Side chains at the interface between a minibinder and a STAS domain protein

The surface that the binder covers is mostly helical, with some adjoining loop, and it mixes leucines and other nonpolar residues with charged ones. It belongs to a STAS domain-containing protein from Streptomyces. The binder, a minibinder of 94 residues, meets it with helices 3 and 4. All structures and binding outcomes here are computed predictions, not experimental measurements.

Target sequence: MTLTARPGRDEVTRLCAELGAAPPGDVVCEVGAVAPADLAAVDALARLKLAAGRRGHRIRFHGAGPELRALLLLTGLDGPLGNP

Starting binder sequence: PLEELKAVLRDLEERGGAPAGEYRRILKFLRKNIKILKAEAEGESWAAEFIEALERRVRINEEALKNPNVDLKVTYREVVMILRLLIEIIEELN

This is the structural model for those sequences.
């Protein structure tokens, strides 16, 4: 699974619908294309993690750029979102 | 409490900020809602880390507001983020 640069509510909703059609499991979500690193980006990641977790999917985010990682650390959401 | 959270967020975003006293009132309201949400989300591991992180952010901002020199632009960003994520968690629980 790969997010676009500016994932919106519609993209998150569609991805959650696709996950709902599959059995629960681990999913790796590539976020390297996400730019700019702003609160809208953080919100999209959190929405996806929450919605997928509610449906039994374990999402791991991969490939976050240094600006996005710094923002997650600043907001204290690095733990909940698990970005290396 | 969902509709009240949404109303607070909408009003705050429309004004683009608030004085410190209003932030103290909002943060107290958020702390109470997070406490209730922790009890309602017991056993929901998908939400637990987010709820704990938001609780920490509320406490940090409450402490920061004791300093009269606090940067209220930072407080705005934090409070909006807490409101948005609380609303999301509550919507996913329902």
């Amino acid at each position: 699974m790969t997010l676009t640069a500016r994932p919106g509510r519609d993209e998150v909703t569609r991805l959650c619908a696709e996950l709902g059609a599959a059995p629960p499991g681990d999913v790796v979500c590539e976020v390297g294309a996400v730019a700019p690193a702003d609160l809208a980006a953080v919100d999209a990641l959190a929405r996806l993690k929450l919605a997928a977790g509610r449906r039994g999917h374990r999402i791991r985010f991969h490939g976050a750029g240094p600006e996005l990682r710094a923002l997650l650390l600043l907001t204290g959401l690095d733990g909940p979102l698990g970005n290396p | 409490p969902l509709e009240e959270l949404k109303a607070v967020l909408r009003d705050l975003e429309e004004r683009g900020g608030a004085p410190a006293g209003e932030y103290r009132r909002i943060l107290k309201f958020l702390r109470k809602n997070i406490k209730i949400l922790k009890a309602e989300a017991e056993g929901e591991s998908w939400a637990a880390e987010f709820i704990e992180a938001l609780e920490r952010r509320v406490r940090i901002n409450e402490e920061a507001l004791k300093n009269p020199n606090v940067d209220l632009k930072v407080t705005y960003r934090e409070v909006v983020m807490i409101l948005r994520l609380l609303i999301e968690i509550i919507e996913e629980l329902n």

Each variant makes one replacement in the working design, meaning the best binder so far, and is compared with it.

The replacement E92D, in helix 4, gives what is predicted to be a worse binder. The binder's Glu92 rests against the target's Ala51, has a backbone hydrogen bond with its Arg54 and forms a salt bridge with its Arg55. Aspartate keeps the charge but is one carbon shorter, so it may fail to reach these partners. No reliable arrangement of the complex emerges for this variant, which leaves that explanation unchecked.

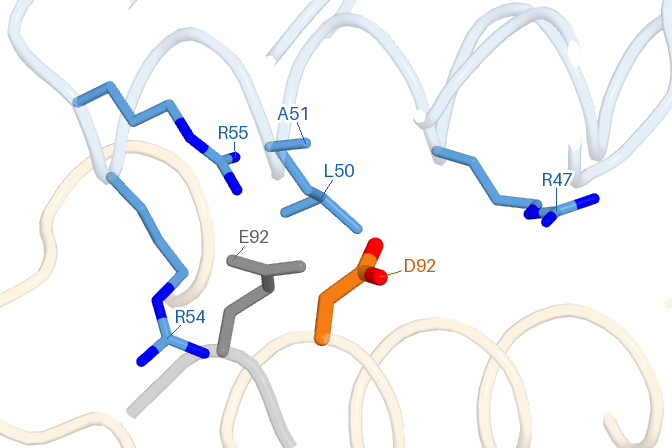
E92D beside target residues Arg47, Leu50, Ala51, Arg54 and Arg55, with the old side chain gray, the new one orange and the target's residues blue. These views use one predicted model apiece and draw its polar contacts as dashes; the text follows the consensus of the predictions, so the two can differ.

With F50K in place in helix 3, predicted binding falls sharply. The binder's Phe50 lies among the target's Ala46, Lys49, Leu50, Pro80 and Leu81, a largely nonpolar patch that suits an aromatic ring. The lysine variant cannot be placed on the target with any certainty. A likely reason is that burying a charge is costly, especially beside another lysine.

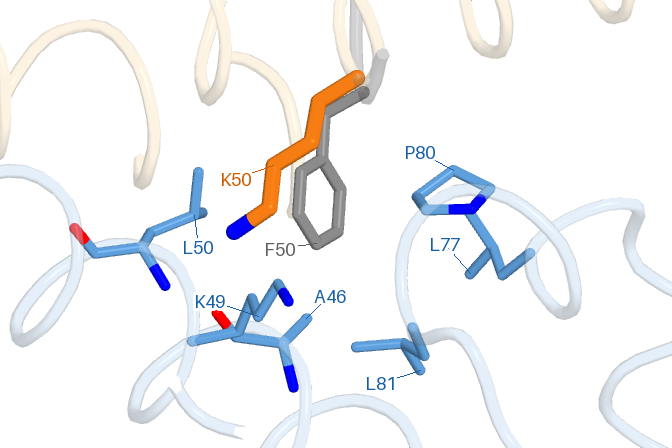
F50K, laid onto the working design's pose, with target residues Ala46, Lys49, Leu50, Leu77, Pro80 and Leu81.

With E78R applied in helix 4, binding to the target is expected to be enhanced. The binder's Glu78 only grazes the target's Thr75, whereas arginine hydrogen-bonds to the backbone of the target's Leu74. Arginine can donate a hydrogen bond to a backbone carbonyl, as glutamate cannot, which plausibly explains the gain. The binder's Arg57, Arg77 and Met81 also pick up contacts with the target's Gly76, Leu74 and Leu39, respectively. E78R enters the working design.

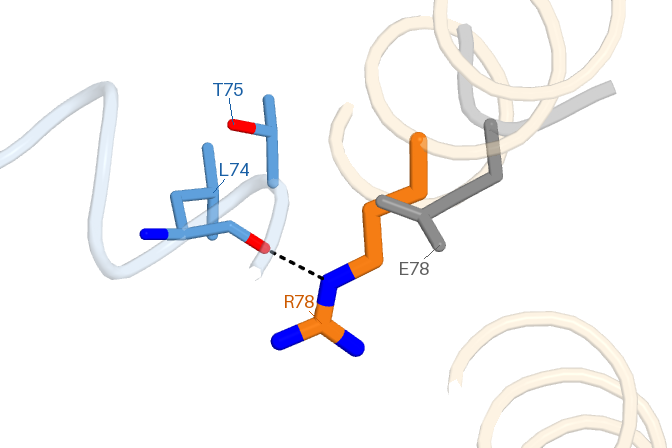
E78R with target residues Leu74 and Thr75.

The helix 3 replacement W46Q is modelled as a worse binder. The broad ring of the binder's Trp46 covers the target's Leu50, Gly53 and Arg54, while glutamine merely brushes that area. Because glycine has no side chain, it leaves room on a helix for a flat ring, and glutamine is probably too small and polar to use it. The binder also loses contacts with the target's Pro80 and Leu39, and a salt bridge from its own Arg84 to the target's Asp43.

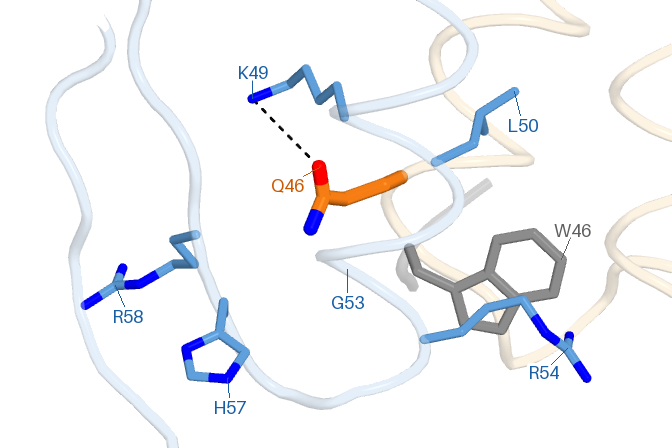
W46Q with target residues Lys49, Leu50, Gly53, Arg54, His57 and Arg58.

With R57Q in place in helix 3, computed binding rises greatly. In the working design, Arg57 touches the target's Gly76, while glutamine lies against both that residue and the neighbouring Thr75. A shorter, neutral side chain may fit better where the target's helix turns into a loop, though so modest a change in contacts hardly accounts for the size of the gain. It comes despite loss of the salt bridge between binder Arg84 and target Asp43. R57Q is carried forward.

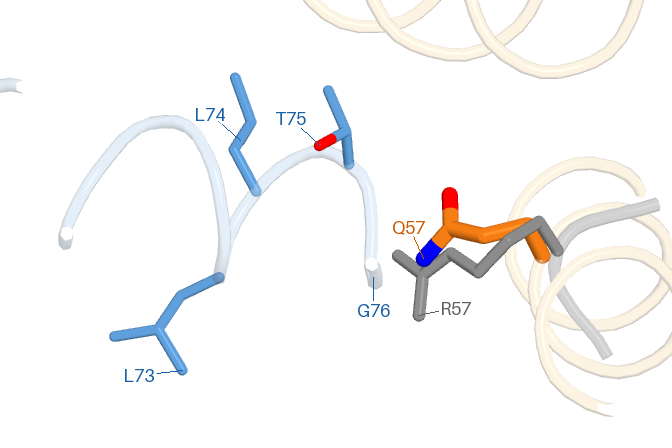
R57Q with target residues Leu73, Leu74, Thr75 and Gly76.

With L85V applied in helix 4, binding is predicted to improve. Leucine and valine both contact the target's Leu77, so the visible differences lie nearby. The binder's Met81 now reaches that same leucine, and its Arg84 settles against the target's Asp43, restoring the salt bridge. The smaller valine may let the helix seat more closely while keeping the site nonpolar. L85V joins E78R and R57Q in the working design.

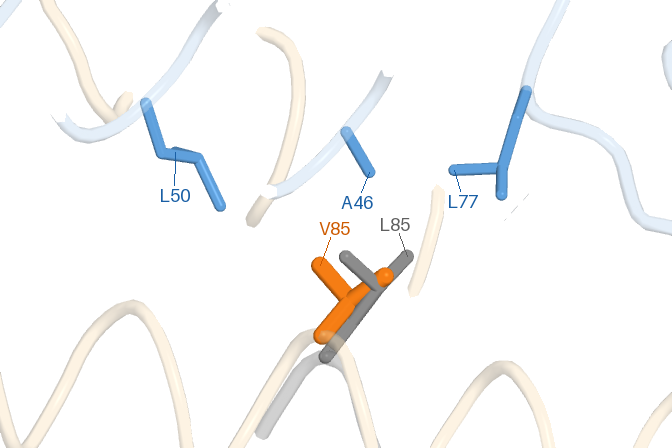
L85V with target residues Ala46, Leu50 and Leu77.

E92W yields a binder predicted to be worse. Tryptophan preserves the contacts of the binder's Glu92 with the target's Ala51 and Arg54, including the backbone hydrogen bond, but gives up the salt bridge to the target's Arg55. Taken with E92D, this suggests that the position needs both a negative charge and enough length to deliver it.

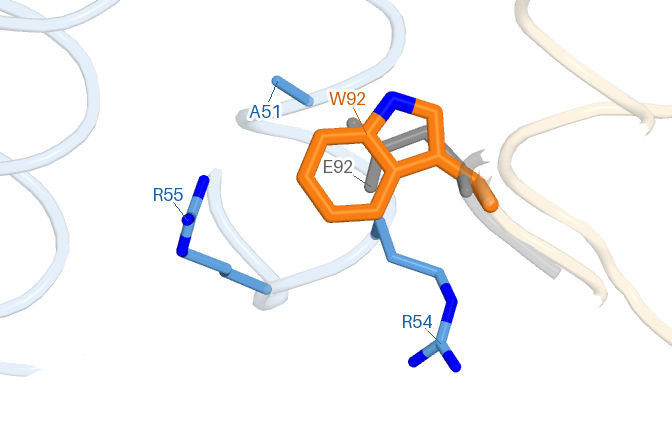
E92W with target residues Ala51, Arg54 and Arg55.

With R77K in place in helix 4, modelled binding stays level. The binder's Arg77 leans on the target's Leu39, and lysine does the same while also reaching the target's Leu74. Both side chains offer a hydrocarbon stem with a positive tip, which probably makes them interchangeable here. A tie leaves the working design unchanged, so arginine stays.

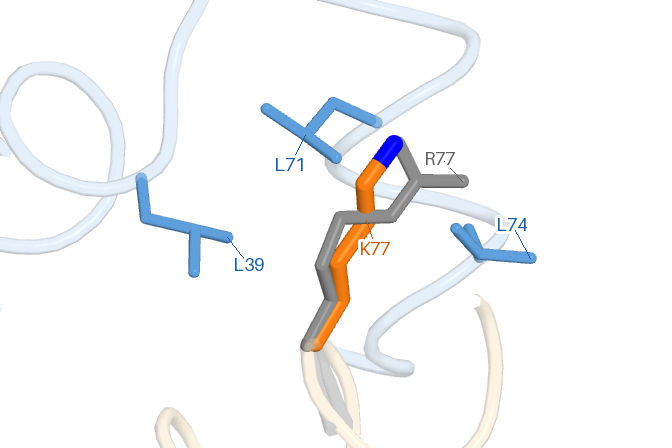
R77K with target residues Leu39, Leu71 and Leu74.

With M81A applied in helix 4, binding is expected to be maintained. The binder's Met81 spreads across the target's Leu39, Val42, Asp43, Thr75 and Leu77, and of these alanine retains only Thr75. Small shifts occur elsewhere, such as binder Arg77 meeting target Leu74, but they do not clearly explain the tolerance. A residue that touches a great deal is not necessarily one that contributes a great deal. The working design keeps methionine.

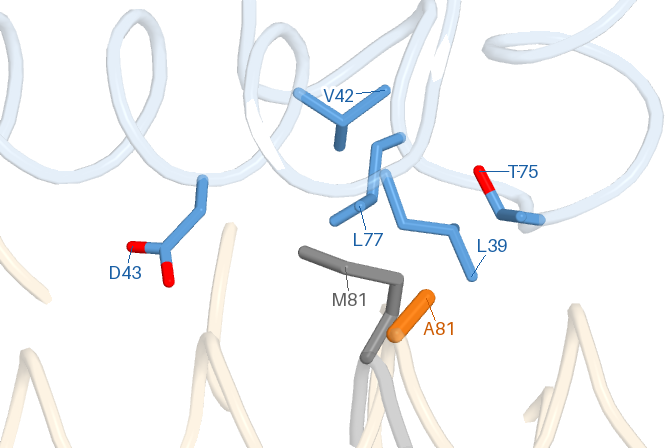
M81A with target residues Leu39, Val42, Asp43, Thr75 and Leu77.

F50N is computed to make a far worse binder. In the working design, Phe50 fills the patch formed by the target's Ala46, Lys49, Leu50, Leu77, Pro80 and Leu81. Asparagine instead hydrogen-bonds to the backbone of the target's Thr75 and Gly76. The binder shifts, and its Gln57 loses hold of those same residues. As with lysine, the likely lesson is that a polar group cannot stand in for the buried ring, even when it finds hydrogen bonds.

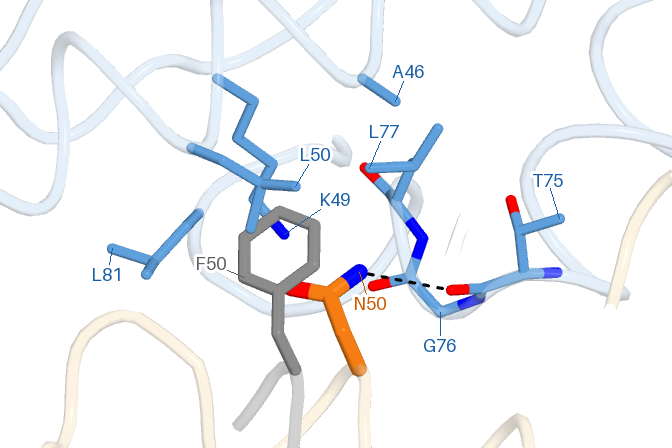
F50N with target residues Ala46, Lys49, Leu50, Thr75, Gly76, Leu77 and Leu81.

With E91S in place in helix 4, predicted binding holds steady. Neither glutamate nor serine makes a lasting contact with the target from here, which probably explains the indifference, in contrast to the binder's Glu92 next door. Contacts from binder Val80 to target Leu39 and from binder Met81 to target Leu77 drop away at no evident cost. The replacement is not kept.

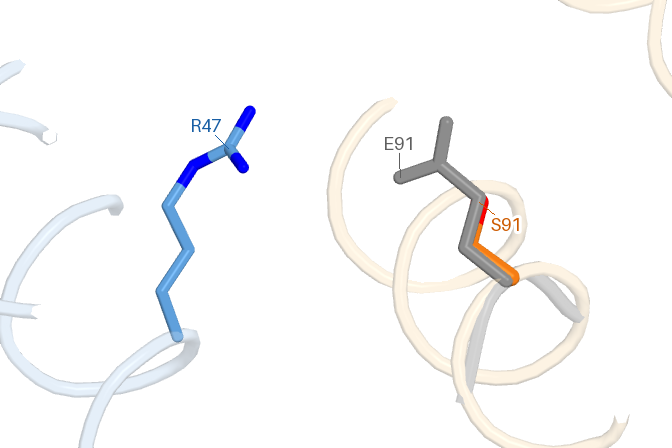
E91S with target residue Arg47.

With E88H applied in helix 4, binding is modelled as essentially unchanged. The binder's Glu88 lies against the target's Arg47 and Leu50 and forms a salt bridge with that arginine. Histidine still touches the arginine and hydrogen-bonds to the target's Asp43, so one polar interaction seems to pay for the loss of another. Glutamate remains in the working design.

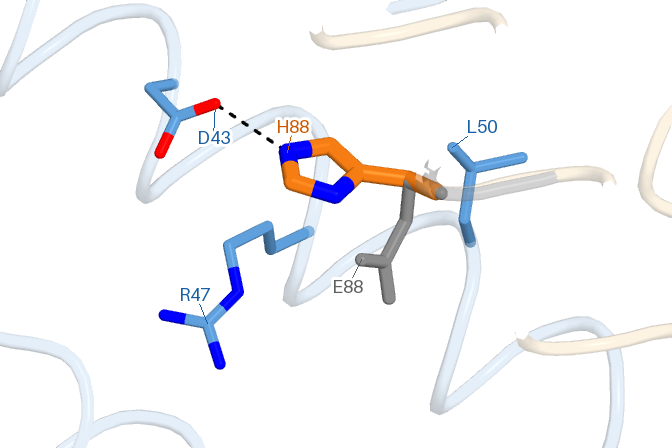
E88H with target residues Asp43, Arg47 and Leu50.

E88N is predicted to be a neutral change. Asparagine trades the salt bridge and packing of the binder's Glu88 for hydrogen bonds to the target's Asp43 and Arg47. With opposite charges side by side, this part of the target apparently accepts several polar partners and does not demand a negative one. Again the working design is unaltered.

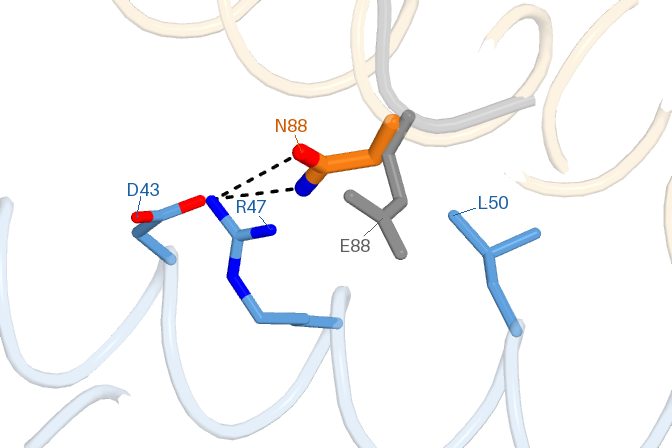
E88N with target residues Asp43, Arg47 and Leu50.

With V85K in place, computed binding falls. The binder's Val85 sits against the target's Leu77. Lysine leaves that contact, touches the target's Ala46, and forms a salt bridge and a backbone hydrogen bond with its Asp43, but also comes close to its positive Arg47. Meanwhile the binder's Val74 parts from the target's Leu74, and the binder's Val80 and Met81 from the target's Leu39. Repulsion and lost nonpolar packing probably outweigh the new bonds.

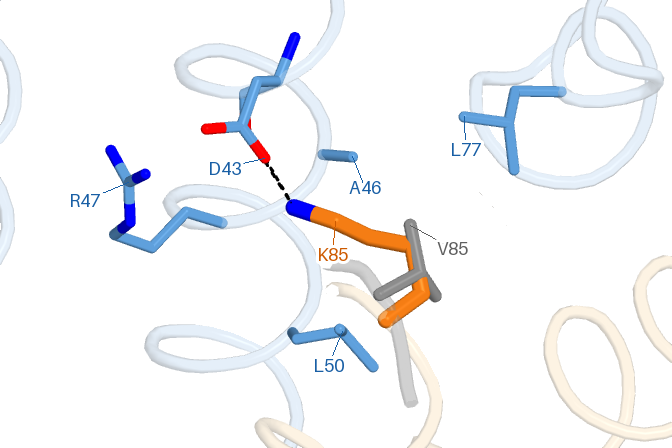
V85K with target residues Asp43, Ala46, Arg47, Leu50 and Leu77.

With M81V applied, binding is expected to be preserved. Valine keeps methionine's contacts with the target's Val42, Thr75 and Leu77 and drops those with its Leu39 and Asp43. This agrees with M81A in suggesting that a smaller nonpolar side chain is enough here. With nothing gained, methionine stays.

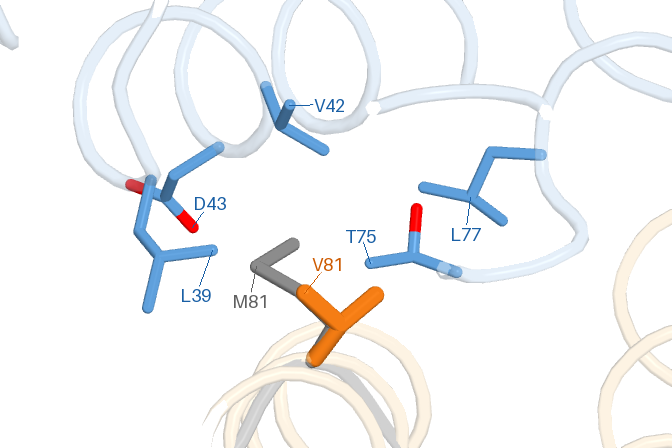
M81V with target residues Leu39, Val42, Asp43, Thr75 and Leu77.

R78F produces what is modelled as a much worse binder. The binder's Arg78 both rests on the target's Leu74 and hydrogen-bonds to its backbone. Phenylalanine touches the target's Leu74 and Thr75 but has no donor in its side chain, and the binder's Gln57, Val74 and Val80 lose contacts as well. Since glutamate also does less well than arginine, the hydrogen bond probably matters more here than contact alone.

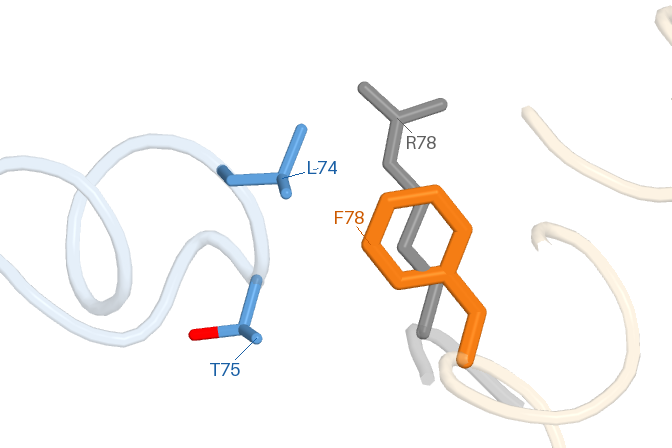
R78F with target residues Leu74 and Thr75.

With M81E in place, predicted binding drops. Of methionine's partners on the target, glutamate keeps Val42, Thr75 and Leu77, just as valine does. However, it brings a negative charge near the target's Asp43, whose salt bridge with the binder's Arg84 disappears. Given that alanine and valine are tolerated, the likely trouble is a carboxylate placed among nonpolar groups and beside a like charge.

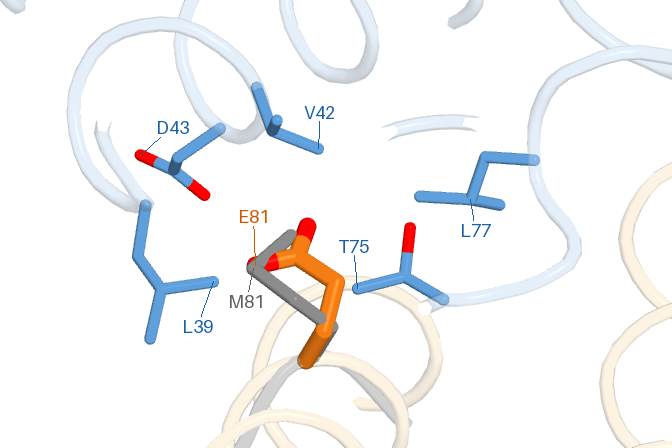
M81E with target residues Leu39, Val42, Asp43, Thr75 and Leu77.

The best design overall carries E78R, R57Q and L85V. It is predicted to bind far better than the starting binder, and its interface is modelled with confidence.

Final binder sequence: PLEELKAVLRDLEERGGAPAGEYRRILKFLRKNIKILKAEAEGESWAAEFIEALERQVRINEEALKNPNVDLKVTYRRVVMILRVLIEIIEELN

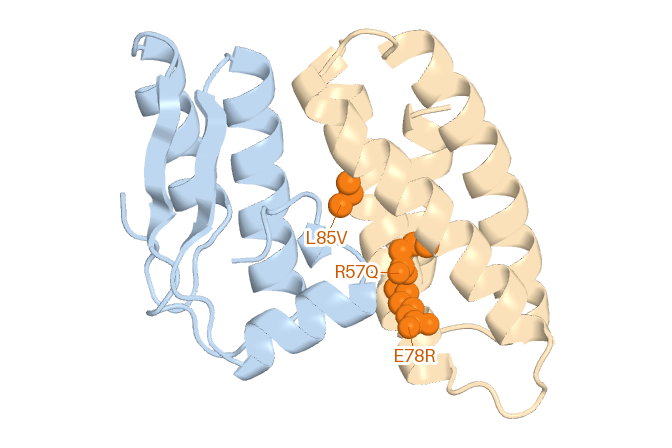
The whole final complex, with the target pale blue, the binder pale orange and the side chains that differ from the start as orange spheres.

On binder helix 3, the predictions favor aromatic rings: Phe50 in the nonpolar patch around the target's Ala46, Leu50 and Leu81, and Trp46 over the target's Gly53. They also prefer neutral glutamine to arginine at binder position 57, facing the target's Thr75 and Gly76. On helix 4, they favor arginine at 78 to bond with the backbone of the target's Leu74, a compact nonpolar valine at 85 against the target's Leu77, and glutamate at 92 to reach the target's Arg55.

Other binder positions look more forgiving, with lysine accepted at 77, smaller nonpolar residues at 81, histidine or asparagine at 88 and serine at 91. The predictions argue against polar or charged substitutes for the aromatic rings, a side chain that cannot donate a hydrogen bond at 78, a negative charge at 81, a positive charge at 85, and a shortened or uncharged side chain at 92.